The target is a 3-deoxy-D-manno-octulosonate 8-phosphate phosphatase from the TACK group of archaea, or possibly one domain of it. The site lay where helices and strands met the loop at the C-terminal end, and it combined hydrophobic side chains with charged ones. The binder was a nanobody. All complexes were modelled, so the structures and binding outcomes are predictions rather than measurements.

Target sequence: MPVWAAEGLGGSSLSVVVAFDVDGTLEVGDPKGPIKLEEVKRLKEAGFTVGIVGAKEKVEGLLRGLDFYMEGDPFKEKNLKELMRRYRPKLAIYVADRPSDREAALKAGFCYVKPDDFKLGDL

Starting nanobody: QVQLQESGGGLVQAGGSLRLSCAASGITIRRKFLAWYRQTPGKQRERIAIIVFAGIAAYVDSVKGRFTISRDDAKNTMYLQMNSLIPEDTAVYYCNLAVIRGGEFLSFWGRGTQVTVSS

Co-folded model of the target and the binder:
Amino acid sequence: MPVWAAEGLGGSSLSVVVAFDVDGTLEVGDPKGPIKLEEVKRLKEAGFTVGIVGAKEKVEGLLRGLDFYMEGDPFKEKNLKELMRRYRPKLAIYVADRPSDREAALKAGFCYVKPDDFKLGDL
Amino acid sequence: QVQLQESGGGLVQAGGSLRLSCAASGITIRRKFLAWYRQTPGKQRERIAIIVFAGIAAYVDSVKGRFTISRDDAKNTMYLQMNSLIPEDTAVYYCNLAVIRGGEFLSFWGRGTQVTVSS
Repeated sequence: MPVWAAEGLGGSSLSVVVAFDVDGTLEVGDPKGPIKLEEVKRLKEAGFTVGIVGAKEKVEGLLRGLDFYMEGDPFKEKNLKELMRRYRPKLAIYVADRPSDREAALKAGFCYVKPDDFKLGDL
Repeated sequence: QVQLQESGGGLVQAGGSLRLSCAASGITIRRKFLAWYRQTPGKQRERIAIIVFAGIAAYVDSVKGRFTISRDDAKNTMYLQMNSLIPEDTAVYYCNLAVIRGGEFLSFWGRGTQVTVSS
């Protein structure tokens, strides 16, 4: 059990949601992005609430291991808002590569991080 | 040998400020997940602030707007700036560094520093 996930049996929860686009973001996407599927899995193992907001076709095998999947365009803003309602996180991050992704994230109350700025290093 | 050492705790009047430091040795804080926790007697340790990629930080509601977590990778040190302190902030404060390496979850803790806020 990751230490971050095992903290506090009755204390305040500091929950973090991380949502990933696929195309331009993950290595399996088209265009290919810089983030490996293994890195996404490591976030969930570290106790983050992790899922996809994007195209499904290249990540179907990963979805069973994640906390959520939501459709990408044209529903990104709506679906990111739904994630805020569902999880009520203290921090929500959308990792995606396009200016329209940034707009959708900010309107939904998510922090926006470009894939190249996502540094998962030694987790 | 990994060590985390907190400093900057002490006695302060309500409304005052403190800055806690957590110096790491034996491991770089660069690209690690860092957090501050606090614990009062008889309660479980509570994670109150985290700082993750790109300097993105999150806080529990009870400290949001008053506390700021930060990191200085060049000095291998993390900080907690605590402003507008209230007696309910009285606790032992711990720094925490977490890493997943080689399939193992490793978590390192400081020894803690006492913060006491008097009315």

Numbering is sequential along each chain and follows no antibody scheme. Every swap was made in the nanobody, and each design was built on the running best and compared with it.

## Design 1: CDR1 and CDR2

Arg31→Ile + Ala35→Thr + Phe53→Val + Ala58→Ser reduced predicted binding, and the starting nanobody remained the running best. Arg31 had rested against target Lys119, Ala35 against target Trp4, and Ala58 against target Leu91. Phe53 had touched the target's Ile93, Phe118 and Leu120. Valine may have been too small to replace that ring, but the variant had no reliable placement from which to check.

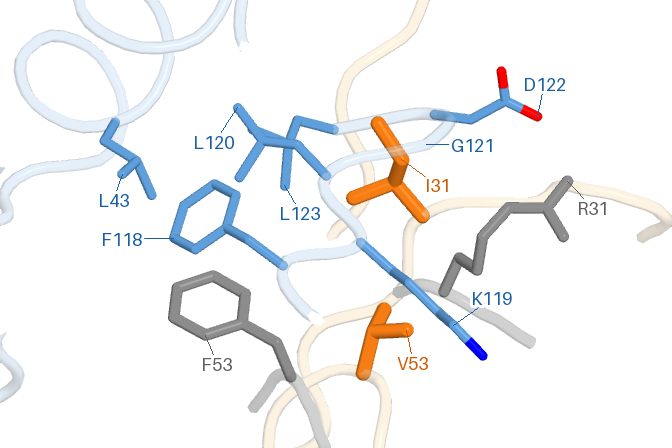
Arg31→Ile and Phe53→Val near target Phe118, Lys119 and Leu120, with old side chains gray, new ones orange and target residues blue. Only one of the repeated predictions is pictured each time, with dashes for its possible hydrogen bonds; the text follows the consensus of the predictions, so the two can differ.

## Design 2: CDR3

Phe105→Leu gave a better predicted binder and became the running best. Leucine lay against the target's helical Glu45 and Ala46, as phenylalanine had, while framework Arg47 lost a hydrogen bond to the backbone of target Trp4. A smaller, more flexible side chain may have suited the helix surface, although the contacts did not explain the gain.

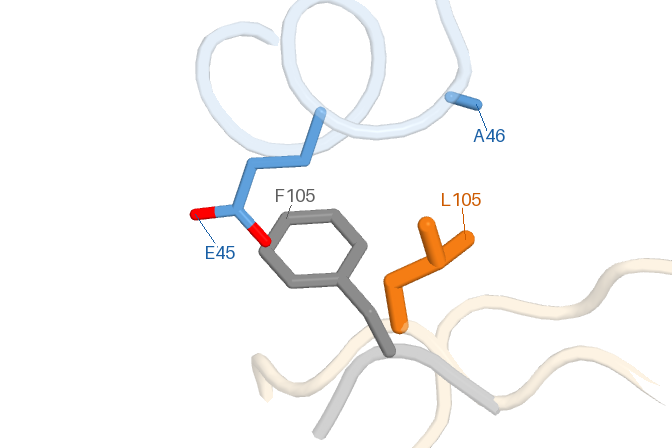
Phe105→Leu beside target Glu45 and Ala46.

## Design 3: CDR2

The calculation disfavored Ala54→Gly, and the swap was dropped. Alanine had made no lasting contact, and glycine only grazed target Val113 and Asp117. Neighboring Phe53 added a contact with target Leu43, so lost packing was not an evident cause. Glycine may instead have loosened the loop.

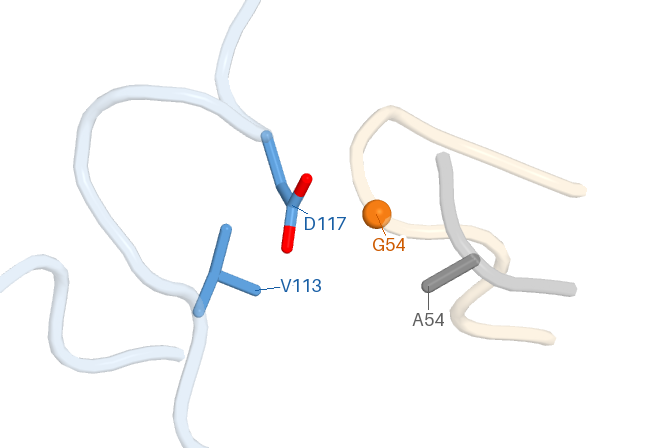
Ala54→Gly near target Val113 and Asp117.

## Design 4: all three CDRs

With Arg31→Asp + Ile56→Asn + Ala57→Thr + Val99→Ile, predicted binding improved, and all four swaps were carried forward. Asp31 stayed against target Lys119, where a negative charge plausibly fitted better than a positive one, though no salt bridge appeared. Asn56 kept isoleucine's contacts with target Leu91 and Cys111 and added Ile93. Thr57 brushed target Leu91, which alanine had not steadily reached, and position 99 moved from target Leu123 to Gly121. Phe53 also gained target Leu43 and Phe48. No single swap could be credited.

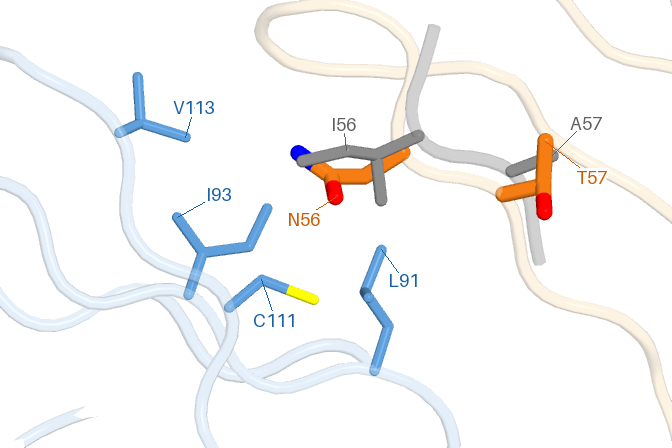
Ile56→Asn and Ala57→Thr near target Leu91, Ile93 and Cys111.

## Design 5: CDR1 and CDR2

Phe33→Gln + Ile50→Leu + Asn56→Val + Thr57→Val made a much poorer predicted binder, leaving Design 4 as the running best. Phe33 had sat against the target's Leu43, Phe48 and Leu120, and Ile50 against its Leu14. Asn56 and Thr57 had lain by target Leu91. Polar glutamine probably matched that first hydrophobic cluster badly, but the model found no dependable pose, and any of the swaps could have contributed.

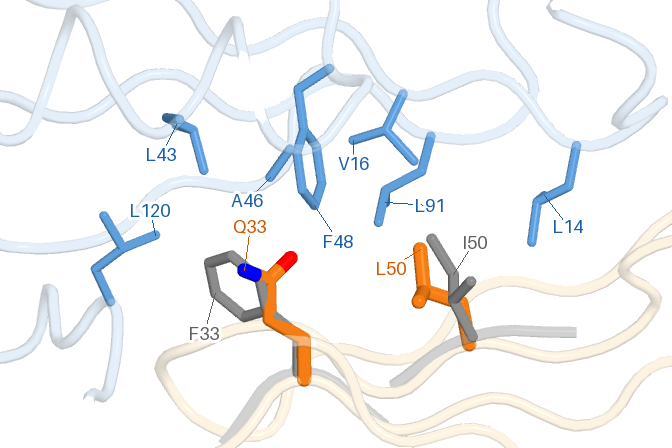
Phe33→Gln and Ile50→Leu near target Leu14, Leu43, Phe48 and Leu120.

## Design 6: CDR1 and CDR3

Phe33→Leu + Gly103→Ser was favored by the calculation and became the running best. Leu33 only skimmed target Phe48, giving up the ring's contacts with target Leu43 and Leu120. Ser103 preserved glycine's backbone hydrogen bond to target Arg42, and Ile100 gained a contact with target Glu39. The smaller residue at 33 may have let CDR3 settle, or serine may have steadied that loop.

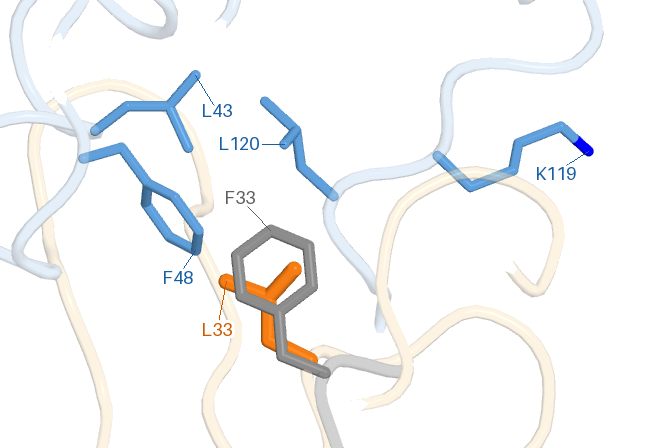
Phe33→Leu near target Leu43, Phe48 and Leu120.

## Design 7: CDR1 and CDR3

Asp31→His + Ile99→Val left predicted binding essentially unchanged and was not kept. His31 still touched target Lys119 and added a backbone-to-backbone hydrogen bond with target Gly121. Valine met the same glycine as isoleucine had, while Val52 lost target Phe48. A negative charge at 31 therefore appeared dispensable.

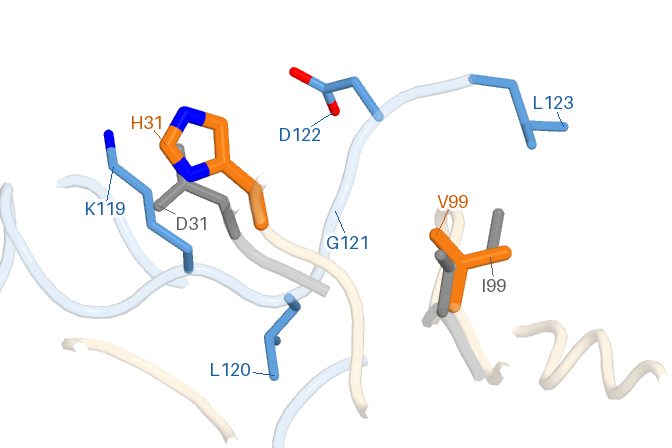
Asp31→His and Ile99→Val near target Lys119 and Gly121.

## Design 8: all three CDRs

Predicted binding fell sharply with Ile27→Ser + Ala58→Ile + Ile99→Val + Leu106→Pro, so Design 6 stood. The nanobody adopted a different pose. Ala58 had touched target Lys90 and Leu91, whereas Ile58 met target Ile93, Cys111 and Val113, and position 99 lost target Gly121. Positions 27 and 106 had no stable contact before or after. Extra bulk at 58 or a proline-distorted CDR3 might have caused the shift.

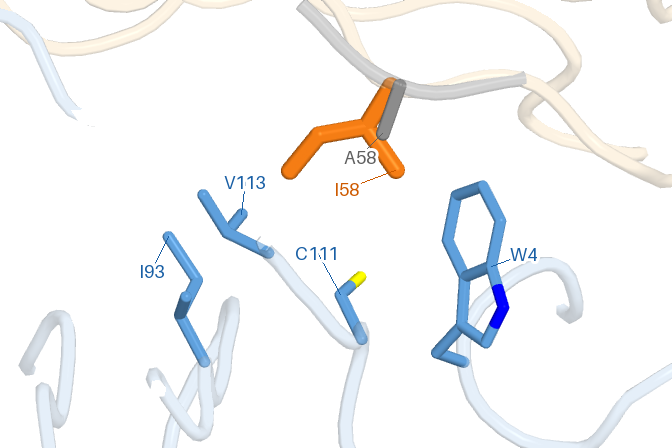
Ala58→Ile near target Trp4, Ile93, Cys111 and Val113.

## Design 9: CDR2

Tyr59→Phe was neither favored nor disfavored, and tyrosine was retained. Both rings made only glancing contact with target Leu14 and Lys90, suggesting that the hydroxyl contributed little. Ser103 lost its hydrogen bond to target Arg42 without an evident penalty.

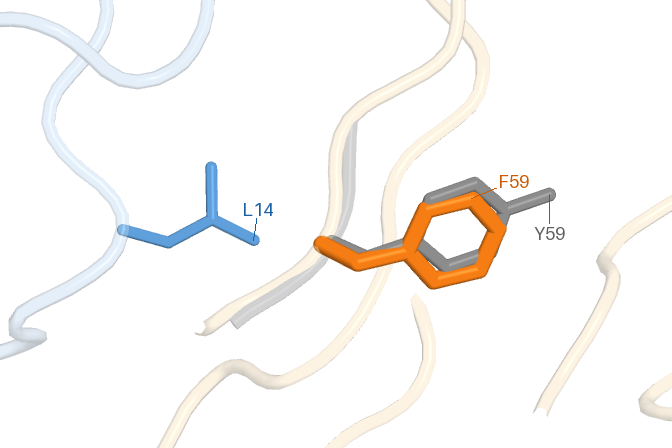
Tyr59→Phe beside target Leu14.

## Design 10: CDR1 and CDR2

Leu33→Phe + Thr57→Lys yielded a poorer predicted binder and was discarded. Where leucine had skimmed target Phe48, the restored ring lay against target Trp4, Phe48 and Leu120. Ala35, Arg47 and Ile50 also gained target Trp4, and Lys57 brushed target Leu91 as threonine had. However, Ile100 lost its packing against target Leu120. The ring may have competed with CDR3 for that leucine, consistent with Design 6, though the lysine could also have been responsible.

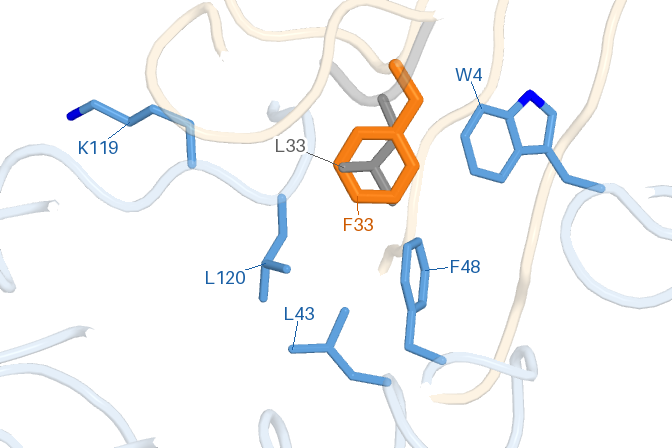
Leu33→Phe near target Trp4, Phe48 and Leu120.

## Design 11: all three CDRs

The calculation strongly disfavored Leu33→Ser + Ala58→Val + Ile99→Val + Phe108→Gly, and none was kept. Leu33 had been near target Phe48, Ala58 against target Lys90 and Leu91, and Ile99 against target Gly121. Phe108 had made no regular contact but may have supported the nanobody's fold. No trustworthy pose emerged, although a polar residue at 33 and a larger one at 58 echoed Designs 5 and 8.

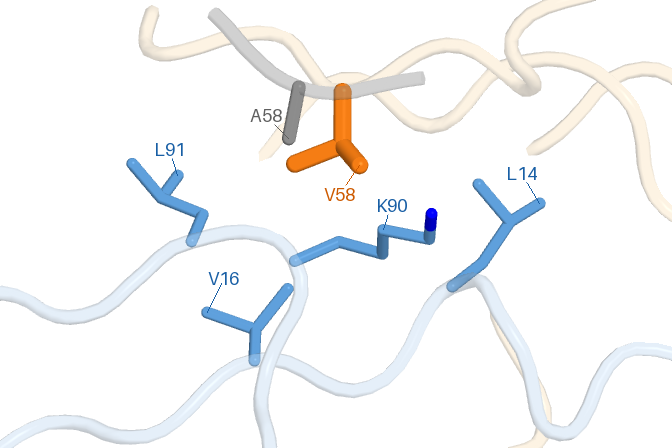
Ala58→Val near target Leu14, Lys90 and Leu91.

## Design 12: all three CDRs

Lys32→Ile + Asn56→Ile + Ser103→Gln + Phe108→Trp greatly reduced predicted binding, and Design 6 remained the running best. Lys32 had touched target Gly121, Asn56 the target's Leu91, Ile93 and Cys111, and Ser103 its Arg42. Phe108 had no steady partner. The variant could not be placed with certainty, leaving the cause unresolved. Isoleucine at 56 had been accommodated in earlier designs, so it was not an obvious culprit.

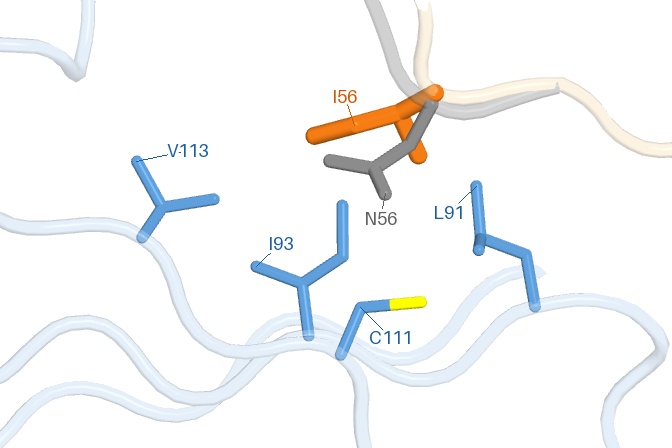
Asn56→Ile near target Leu91, Ile93 and Cys111.

## Design 13: CDR3

Ile100→Glu + Arg101→Gly produced a far poorer predicted binder and was set aside. Ile100 had nestled among the target's Glu39, Arg42, Leu43 and Leu120, with a backbone-to-backbone hydrogen bond to Leu120. Arg101 had formed a salt bridge with target Asp122. The swaps put a charge at a partly hydrophobic spot and removed the bridging side chain, which together probably explained why no convincing pose remained.

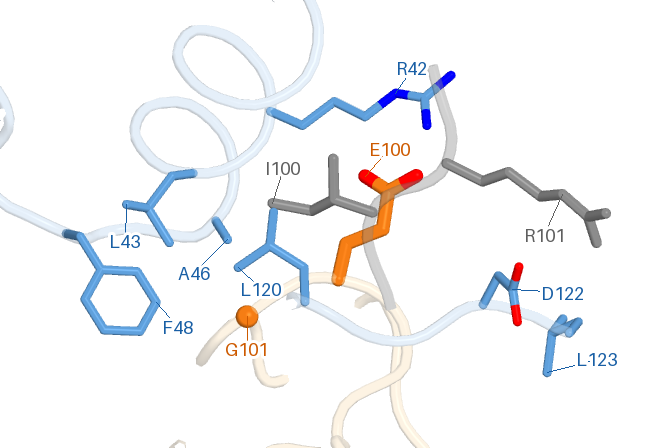
Ile100→Glu and Arg101→Gly near target Arg42, Leu43, Leu120 and Asp122.

## Design 14: CDR2

Predicted binding was about the same with Ala54→Ile, so alanine stayed. In the running best it touched target Val113, and isoleucine extended this to target Asp117. Read alongside Design 3, the result suggested that a side chain helped here but that a methyl group was enough.

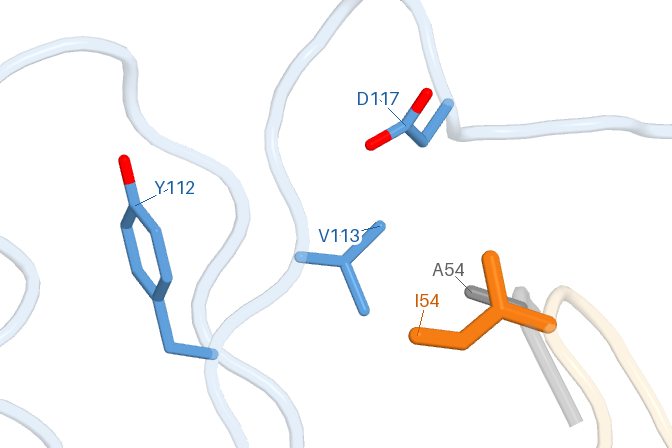
Ala54→Ile beside target Val113 and Asp117.

## Design 15: CDR2 and CDR3

Phe53→Asp + Leu105→Ser was heavily disfavored by the calculation and was not adopted. Phe53 had occupied a hydrophobic pocket formed by the target's Val18, Leu43, Phe48, Ile93, Phe118 and Leu120, while Leu105 had covered target Glu45 and Ala46. The variant had no well-defined pose. Burying aspartate in such a pocket would be costly, and serine offered little surface to the helix, so both may have mattered.

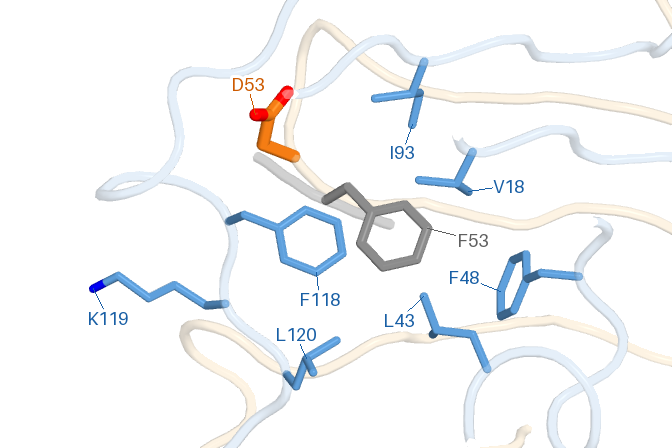
Phe53→Asp near target Val18, Leu43, Phe48, Ile93, Phe118 and Leu120.

## Design 16: CDR2

Phe53→Ile reduced predicted binding, and phenylalanine was kept. Isoleucine touched only target Lys119 and Leu120, leaving most of the pocket. Ile50 gained target Phe48 and Val52 gained target Leu91, but Asp31 lost target Lys119 and Ile100 lost its hydrogen bond to target Leu120. This single swap suggested that hydrophobicity alone was insufficient, and that the pocket suited the ring's size and shape.

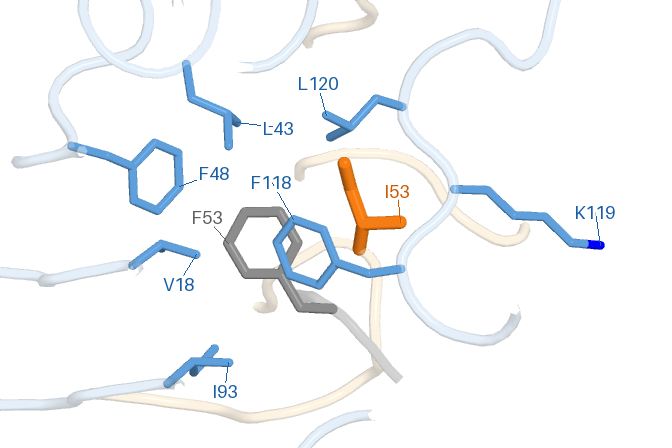
Phe53→Ile near target Leu43, Phe48, Ile93, Phe118, Lys119 and Leu120.

## The overall best

Design 6 was the best overall, a far better predicted binder than the start, with a confidently modelled interface. It carried Arg31→Asp + Phe33→Leu + Ile56→Asn + Ala57→Thr + Val99→Ile + Gly103→Ser + Phe105→Leu.

Final nanobody: QVQLQESGGGLVQAGGSLRLSCAASGITIRDKLLAWYRQTPGKQRERIAIIVFAGNTAYVDSVKGRFTISRDDAKNTMYLQMNSLIPEDTAVYYCNLAIIRGSELLSFWGRGTQVTVSS

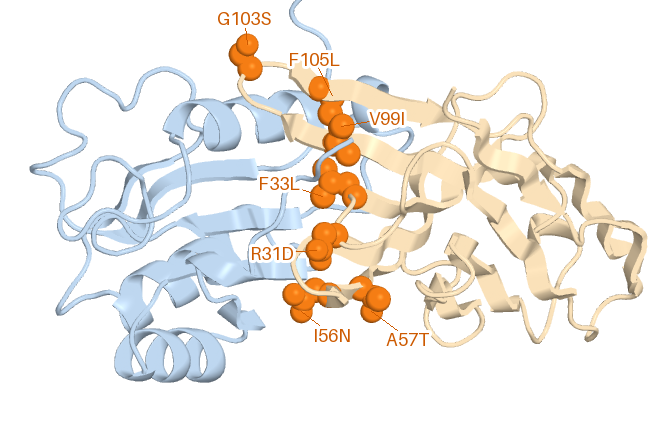
The whole final complex, with the target pale blue, the nanobody pale orange and side chains that differ from the start as orange spheres.

## What the predictions favored

The predictions favored an aromatic ring at nanobody position 53, filling the pocket around target Phe48, Ile93 and Phe118. Beside it, they favored hydrophobic Ile100 against target Leu43 and Leu120 and positive Arg101 at target Asp122, though these two were tested only together. Leucine was preferred to phenylalanine at 105, against the target helix, and probably also at 33. Around the edge, the best model had alanine at 54 and 58, Asn56 on the target's strands, and a salt bridge from framework Asp61 to target Lys90, which was never tested.

The calculation disfavored glycine at 54 and a smaller side chain at 53. Charges at 53 or 100, polar residues at 33 and extra bulk at 58 also looked worth avoiding, although each appeared only alongside other swaps. Added peripheral contacts did not by themselves improve predicted binding, which seemed to depend more on keeping Phe53 and Ile100 well seated.